# Mutating a minibinder against a single-stranded DNA-binding protein

The target is a single-stranded DNA-binding protein from Thermoproteota.

Target sequence: MSESVNIIKISDLKPGMNNVNIRVRVLEAEAPRTINTRRGPRTISEAVVGDETGRTRLTLWGHAAGSLQAGDTVMISGAWTTSYRGQVVLNIGGRGNITRVDDTTLPPEDEIPEETPQVPPDWRPPRRNSGFGGPRRRSYRQRF

Starting binder sequence: EDESSDEEIEAAFMRMLGLSSDQFEGMKDVVEILLREQGLTSVEEIAEELSRRFGADPEVLRIFVEFFLRGQ

In silico complex, binder last:
């Protein structure tokens, strides 16, 4: 069997990635909850997922919410990353895909490292238009 | 005013922020969570939190949040 899908490992996650394809074991899965939005109710759930390189949080948005249970082994495609409290976390929305895979493709839970992907301390979001970004006063709370 | 006008404006913000469609939809949901569940009502505070989470330009985010919240 030939695989052409580029599978990312948890330890290689960086902030601001999209179209992430990743194979993970679900270690914890919280119950879904509903938020009210101007476009109607939206469902969200949280999970902890892992592979042989580490673990991180996964937020499931919309139709994906509530679709995972602890012990599941899945391929996630179309995921994207955010930063939260210095960690890189995964997200999957309704345009992403989750497919069950054989649970022998990943180590058992007790062999999954506890390391979480970290946002580099000097990481900065990309700037889009520096032409309008002349000198800016960066007020900071200072004693004066 | 119509929905297509708002969609065009949102597409422009999405491009300026460098976000995919799924990321942008997730960001809008985060705004709703911050506003409705965590009680943040300051455009500045919301934009700063979005910048931390999504890694996008906080000045562009401030303008987007102002636009987004005016629609109620």
């Amino acid at each position: 069997m030939s695989e052409s899908v580029n599978i990312i490992k948890i330890s290689d996650l960086k902030p601001g990635m999209n179209n992430v394809n990743i194979r993970v074991r679900v270690l914890e899965a919280e119950a879904p909850r509903t938020i009210n939005t101007r476009r109607g109710p939206r469902t969200i759930s949280e999970a902890v997922v892992g592979d042989e390189t580490g673990r991180t949080r996964l937020t499931l948005w919309g139709h994906a919410a509530g679709s995972l249970q602890a012990g599941d082994t899945v391929m996630i495609s179309g995921a994207w990353t955010t930063s939260y409290r210095g960690q890189v976390v995964l997200n999957i929305g309704g345009r992403g895909n989750i497919t069950r895979v054989d649970d022998t493709t990943l180590p058992p839970e007790d062999e999954i490292p506890e390391e979480t992907p970290q946002v580099p301390p000097d990481w900065r979001p990309p700037r889009r238009n520096s032409g309008f970004g002349g000198p800016r006063r960066r007020s900071y709370r200072q004693r004066f | 005013e119509d929905e297509s006008s708002d969609e065009e404006i949102e597409a422009a913000f999405m491009r300026m922020l460098g976000l995919s469609s799924d990321q942008f939809e997730g960001m809008k949901d985060v705004v709703e969570i911050l506003l409705r569940e965590q009680g943040l009502t300051s455009v500045e505070e919301i934009a700063e939190e979005l910048s931390r989470r999504f890694g996008a330009d906080p000045e562009v985010l401030r303008i987007f949040v102002e636009f987004f919240l005016r629609g109620q």

Nothing here was measured in a lab: every structure and every mutation's effect is a computed prediction.

## Trial 1: L17K+K28I+G55Q

The starting binder served as the template, the best design so far. Its L17 had no steady target contact, K28 sat near the target's like-charged R39, and the loop residue G55 grazed the target's W123, P125 and P126.

With these mutations, the complex was predicted to be far less stable, and they were dropped. No reliable pose emerged, so the loss could not be traced to any one of them.

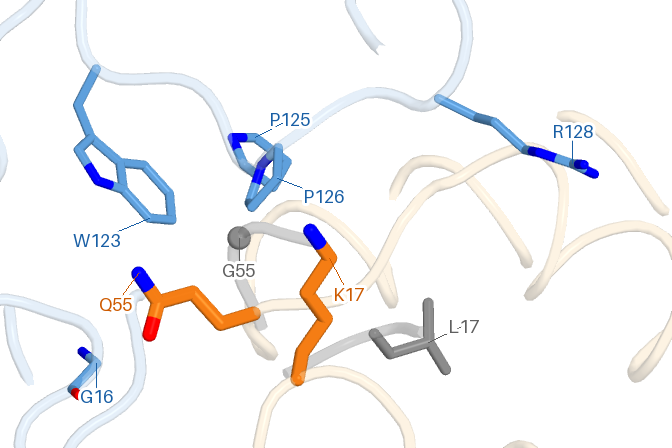
G55Q and L17K with target W123, P125, P126 and R128, showing old side chains in gray, new ones in orange and target residues in blue. Each close-up shows one of several predicted models, with close polar atoms joined by dashes; the text counts only contacts that most of the models share.

## Trial 2: E32Q

On binder helix 2, E32 rested against the target's T37 and formed a salt bridge with its R38.

With E32Q in place, modelled engagement was worse than the template's, and the glutamate stayed. Q32 still touched T37, but the salt bridge was gone, as was the packing of binder F68 on R38. Glutamine is nearly the same shape as glutamate, which suggests that negative charge matters beside this arginine-rich loop.

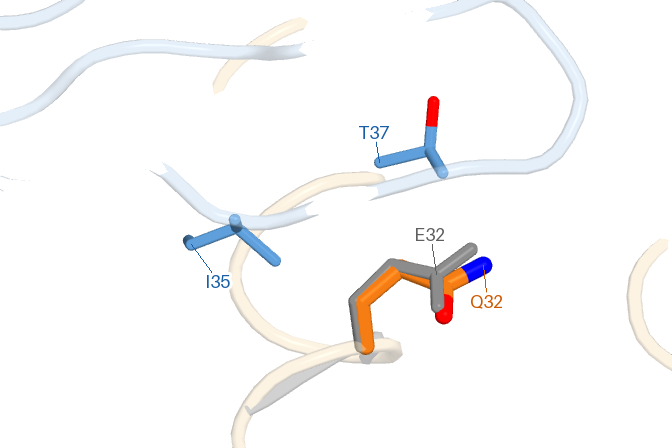
E32Q with target I35 and T37.

## Trial 3: M16E+Q23F+E25Q

Binder M16 had no regular partner on the target. On helix 2, Q23 lay against the target's W80, and E25 made a salt bridge with its R39.

This binder underperformed the template in the prediction and was set aside. E16 reached the target's R128 and F132, F23 packed against its N18 and W80, and Q25 touched its R42. Binder F13, D57 and V60 also gained contacts with the target's tail. Losing the E25 salt bridge and binder D22's contact with target R95 may have outweighed all of that.

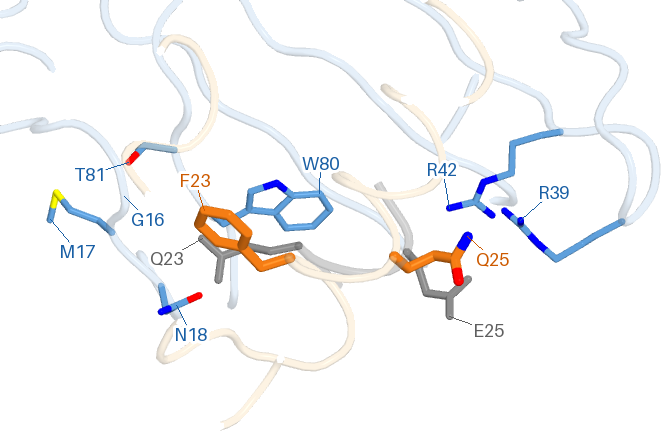
Q23F and E25Q with target N18, R39, R42 and W80.

## Trial 4: L17R

Binder L17, on helix 1, made no lasting contact with the target.

With L17R, the predicted grip was about the same, and the template was kept. The arginine found no partner either, although binder I33 lost its contact with target W61. Position 17 probably lies too far from the interface to contribute much.

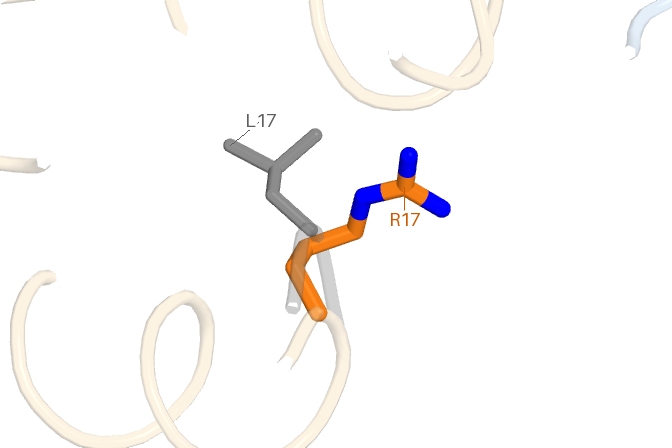
L17R, with no target residue close enough to draw.

## Trial 5: E32K+D57S+E59M

Binder E32 touched the target's T37 and paired with its R38. D57 brushed the target's R127 and R128, and E59 its R136.

Relative to the template, predicted binding deteriorated sharply, and the set was discarded. There was no trustworthy pose to inspect. Three acids had been removed near target arginines, and lysine beside R38 may have added repulsion.

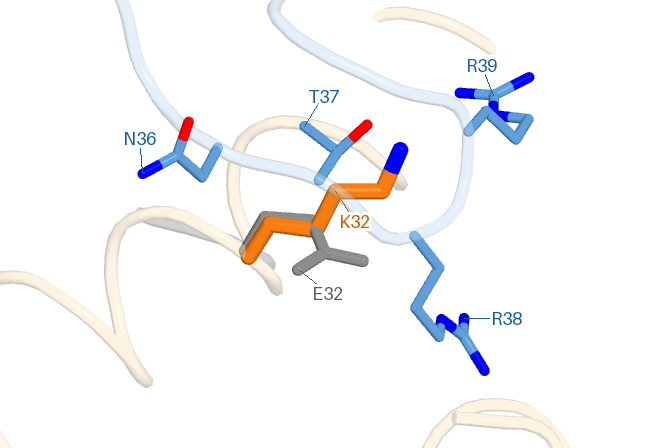
E32K with target N36, T37, R38 and R39.

## Trial 6: D22W+E37L+Q72A

At opposite ends of binder helix 2, D22 lay against the target's W80 and R95, and E37 formed a salt bridge with its R33. The binder's terminal Q72 only skimmed target R38.

The variant's modelled grip loosened greatly, leaving no dependable pose, and the template stood. Replacing two arginine-facing acids with hydrophobic residues was a plausible cause, though the mutations were not separated.

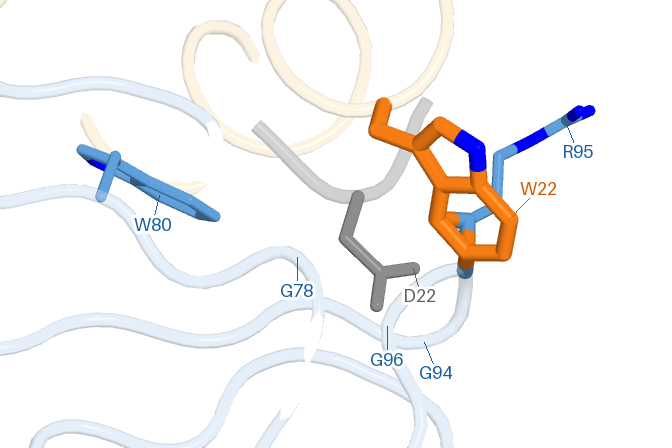
D22W with target W80, G94, R95 and G96.

## Trial 7: L17I+G26Q+R36E

Binder L17 sat away from the target. On helix 2, G26 grazed the target's W61 and W80, while R36 hydrogen-bonded to the backbone of target N36.

The computed complex was much less stable, with no convincing pose, so none of these was kept. Glutamine may have been too long for the space beside the tryptophans, and glutamate could not donate the arginine's hydrogen bond. Either might have contributed.

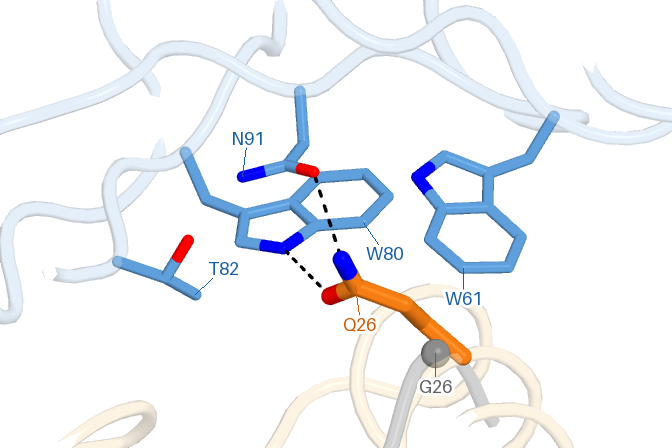
G26Q with target W61, W80, T82 and N91.

## Trial 8: L17F+E37S+F54Y

Binder L17 had no stable contact, E37 paired with the target's R33, and F54, on helix 3, packed against the target's T82.

The target was predicted to be engaged less well than by the template, which was retained. The binder adopted a different pose, in which F17 just reached target T82 and neither S37 nor Y54 held a steady contact. Losing two anchors at once may have let it shift.

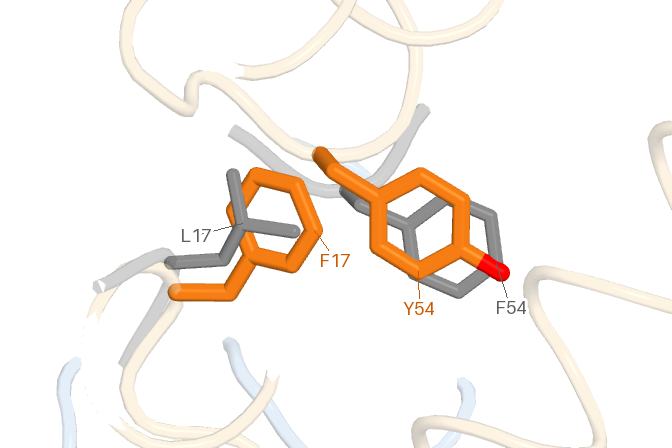
F54Y and L17F, with no target residue close enough to draw.

## Trial 9: F54L

This time binder F54, which rested on T82 in a strand of the target, was changed alone.

The F54L binder fell far short of the template in the prediction and was dropped. No credible pose remained. Leucine is also hydrophobic, so the phenyl ring's size and flat shape probably mattered, either for covering T82 or for supporting the binder's own fold.

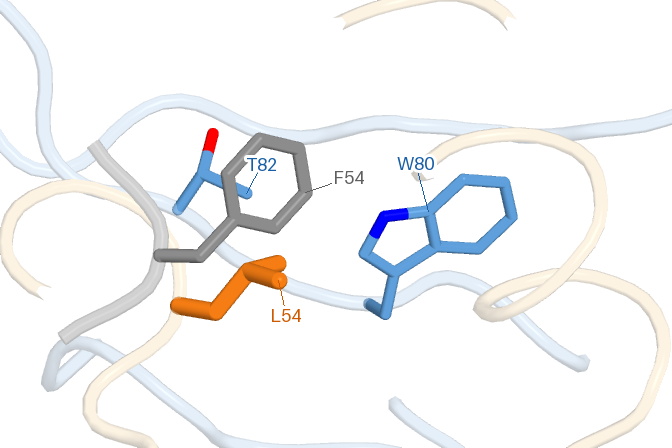
F54L with target W80 and T82.

## Trial 10: A56D

A56, in the loop after binder helix 3, made only glancing contact with the target's P125.

With A56D, the binder was expected to grip about as well as before, and the template did not change. The aspartate likewise only brushed P125, so the site probably had little bearing on the interface. Elsewhere, binder K28 gained packing on target R39, while binder F68 lost its packing on target R38.

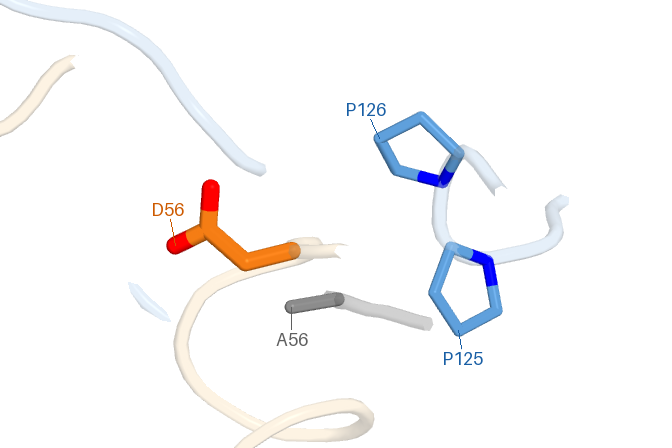
A56D with target P125 and P126.

## Trial 11: M16L+E49D+R53H

Binder M16 lacked a steady contact, and E49 skimmed the target's Y84. R53, on helix 3, lay against Y84 and made a backbone-to-backbone hydrogen bond with target S83.

Predicted binding dropped steeply, without a reliable pose, and the mutations were abandoned. R53H was a natural suspect, since histidine lacks the long arm that arginine can lay along a tyrosine ring, but it was not tested alone.

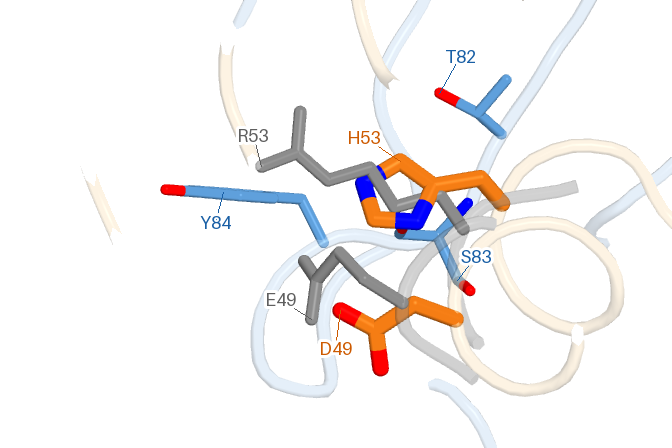
R53H and E49D with target T82, S83 and Y84.

## Trial 12: S20K+D22V+K28R

The binder's loop residue S20 lightly touched the target's N18. D22 packed against the target's W80 and R95, and K28 sat close to its R39.

The predicted grip became far looser, and the template stayed. With no dependable pose, any explanation was tentative. Adding a lysine and removing an aspartate made the binder more positive, which probably suited this arginine-rich surface poorly.

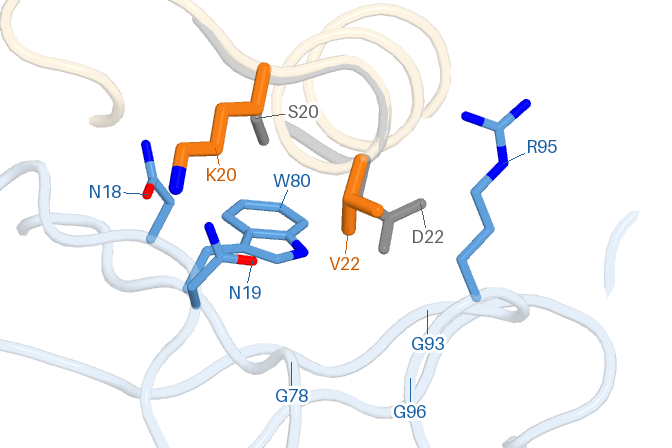
D22V and S20K with target N18, W80 and R95.

## Trial 13: R15Y+E49T+A56Y

Binder R15 had no consistent target contact. E49 and A56 only grazed the target's Y84 and P125, respectively.

The modelled complex was less stable, and the set was not adopted. Y15 and T49 found no partners, and Y56 just brushed target P126. Binder Q72 gained packing on target R38, while binder I33 lost it on target W61. The same I33 loss had been harmless in trial 4, so the contacts did not explain the decline.

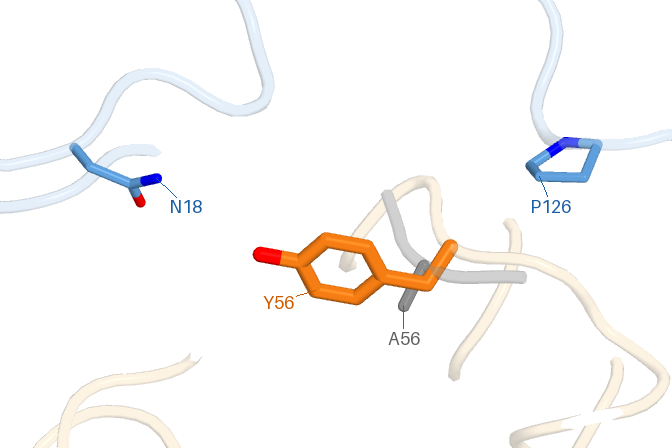
A56Y with target N18 and P126.

## Trial 14: E37L+D57P+G71L

Binder E37 formed a salt bridge with the target's R33. In the binder's loops, D57 skimmed target R127 and R128, and G71 skimmed target R38.

Computed engagement was far worse than the template's, with no convincing pose, and all three were dropped. As in trial 6, leucine removed the charge facing R33, although proline could also have strained its loop.

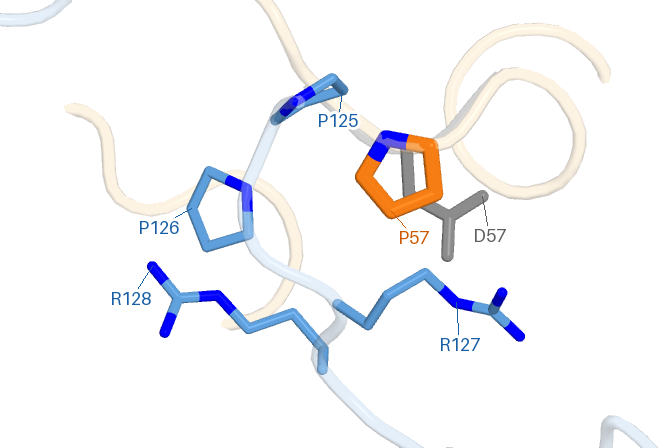
D57P with target P125, P126, R127 and R128.

## Trial 15: E37R

Here binder E37, the salt-bridge partner of target R33, was mutated on its own.

The E37R binder was predicted to underperform the template badly and was discarded. It had no reliable pose. The likely reason was that an attractive pair had become two arginines facing each other.

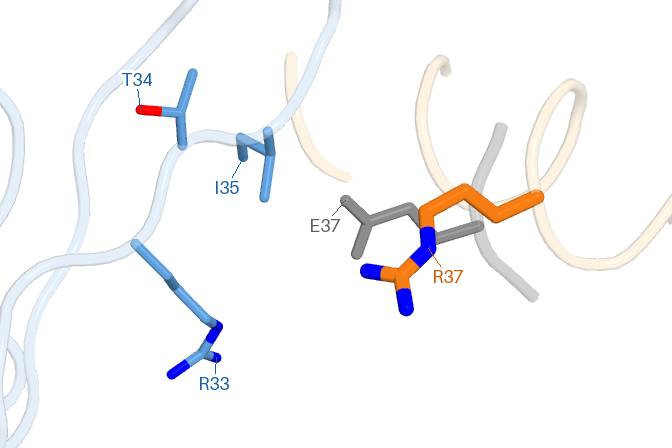
E37R with target R33, T34 and I35.

## Trial 16: E37K

The same binder glutamate, paired with target R33, was next replaced by lysine.

With E37K, the modelled grip was much worse, again without a credible pose, and the glutamate stayed. Two different positive side chains had now given the same result. Together with the losses in every set containing E37L or E37S, this pointed to a need for negative charge opposite R33.

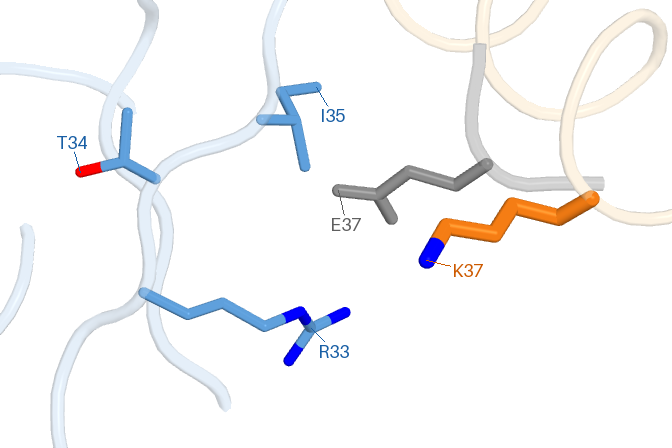
E37K with target R33, T34 and I35.

## Trial 17: E32D+E59R+F68Y

Binder E32 packed against target T37 and paired with target R38. On helix 4, E59 grazed the target's R136, while F68 lay against R38 and shared a backbone hydrogen bond with it.

Predicted binding improved, and this variant became the new template. D32 kept the T37 contact, Y68 preserved both interactions with R38, and R59 packed against the target's F132.

D32 showed no salt bridge, but unlike the glutamine and lysine tried earlier, it kept a negative charge near the loop. Arginine lying on an aromatic ring can also be favorable. Since the three mutations came together, none could take the credit alone.

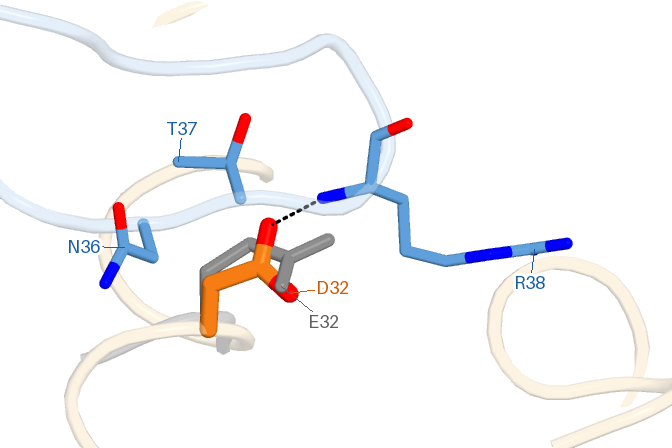
E32D with target N36, T37 and R38.

## Trial 18: G55W

G55, in the loop after binder helix 3, lightly touched the target's W123, P125 and P126.

The variant's predicted grip neither tightened nor loosened, so G55W was not carried forward. The tryptophan packed against target G16, W123, R124, P125 and P126, and binder R52 gained a backbone hydrogen bond with target S83. These additions brought no clear benefit, perhaps because much of the new contact was with a tail that is likely to be flexible.

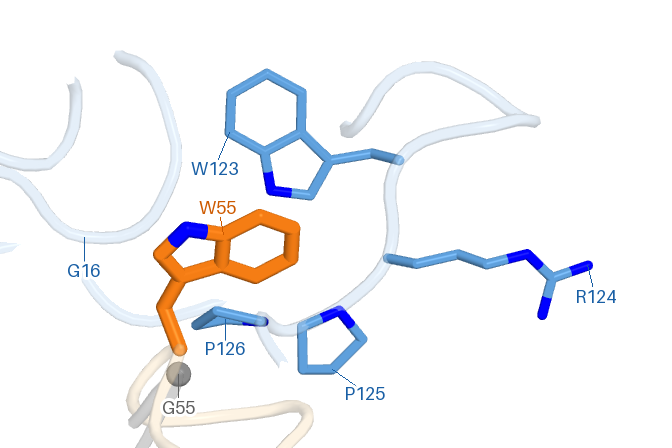
G55W with target G16, W123, R124, P125 and P126.

## Trial 19: G26A

In the current template, G26 on binder helix 2 only brushed the target's W61.

With G26A, the complex was predicted to be more stable, and the mutation was kept. The new methyl group packed against both W61 and W80 of the target. It probably filled a small gap that may not have accommodated the glutamine of trial 7. Alanine also favors a helix more than glycine does, which could have steadied this central part of the interface.

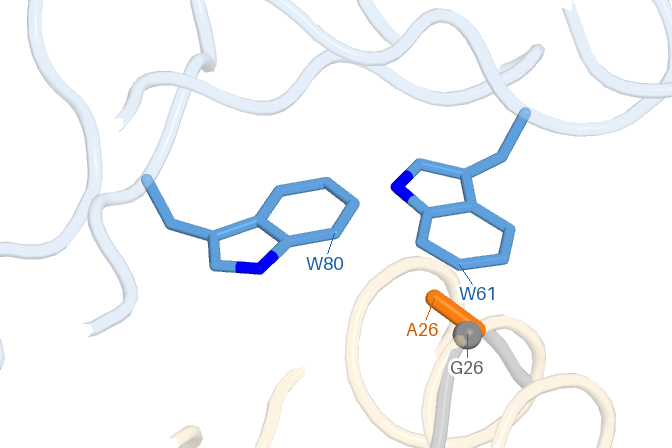
G26A with target W61 and W80.

## What this target wants from a binder

The best design overall carried G26A+E32D+E59R+F68Y. Its predicted binding was far better than the starting binder's, and its interface was modelled with confidence.

Final binder sequence: EDESSDEEIEAAFMRMLGLSSDQFEAMKDVVDILLREQGLTSVEEIAEELSRRFGADPRVLRIFVEFYLRGQ

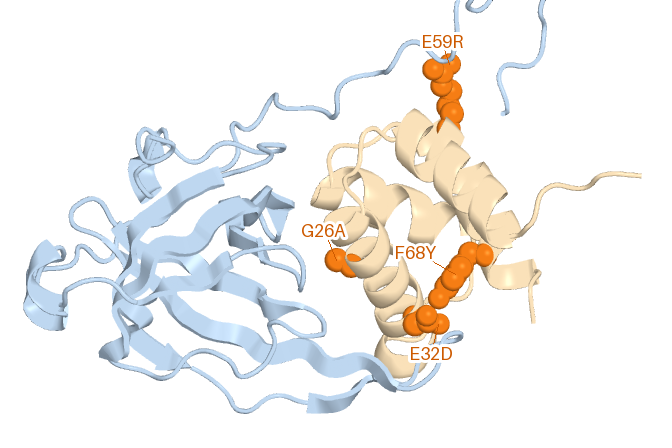
The final complex, with the target in pale blue, the binder in pale orange and side chains that differ from the start as orange spheres.

The predictions favor a binder whose helix 2 lays acids along the target's arginines. In the final model, binder E37 paired with target R33, E25 with R39, and D29 with both R39 and R42. Binder D22 and D32 hydrogen-bonded to the backbones of target R95 and R38, respectively. Single mutations supported the need for an acid at positions 32 and 37. The case for 22 and 25 rested on combined mutations, and D29 was never varied.

Between these charges, the predictions favor compact nonpolar side chains. Binder A26 fitted against the target's W61 and W80, with V30 on W61 and I33 on target I35, although only position 26 was tested. At the edge of this patch, binder Q23 lay on W80 and hydrogen-bonded to target N18.

Outside helix 2, the favored binder residues were phenylalanine at 54 against target T82, arginine at 53 along target Y84, and an aromatic ring at 68 against target R38. Of these, F54 had the most direct support.

The predictions argue against neutralizing or reversing the acids of helix 2, against replacing F54 with leucine and, more tentatively, against a long side chain at position 26. Extra contact with the target's tail was no guarantee of progress: a tryptophan at binder position 55 left predicted binding about unchanged, while one added methyl group at position 26 improved it.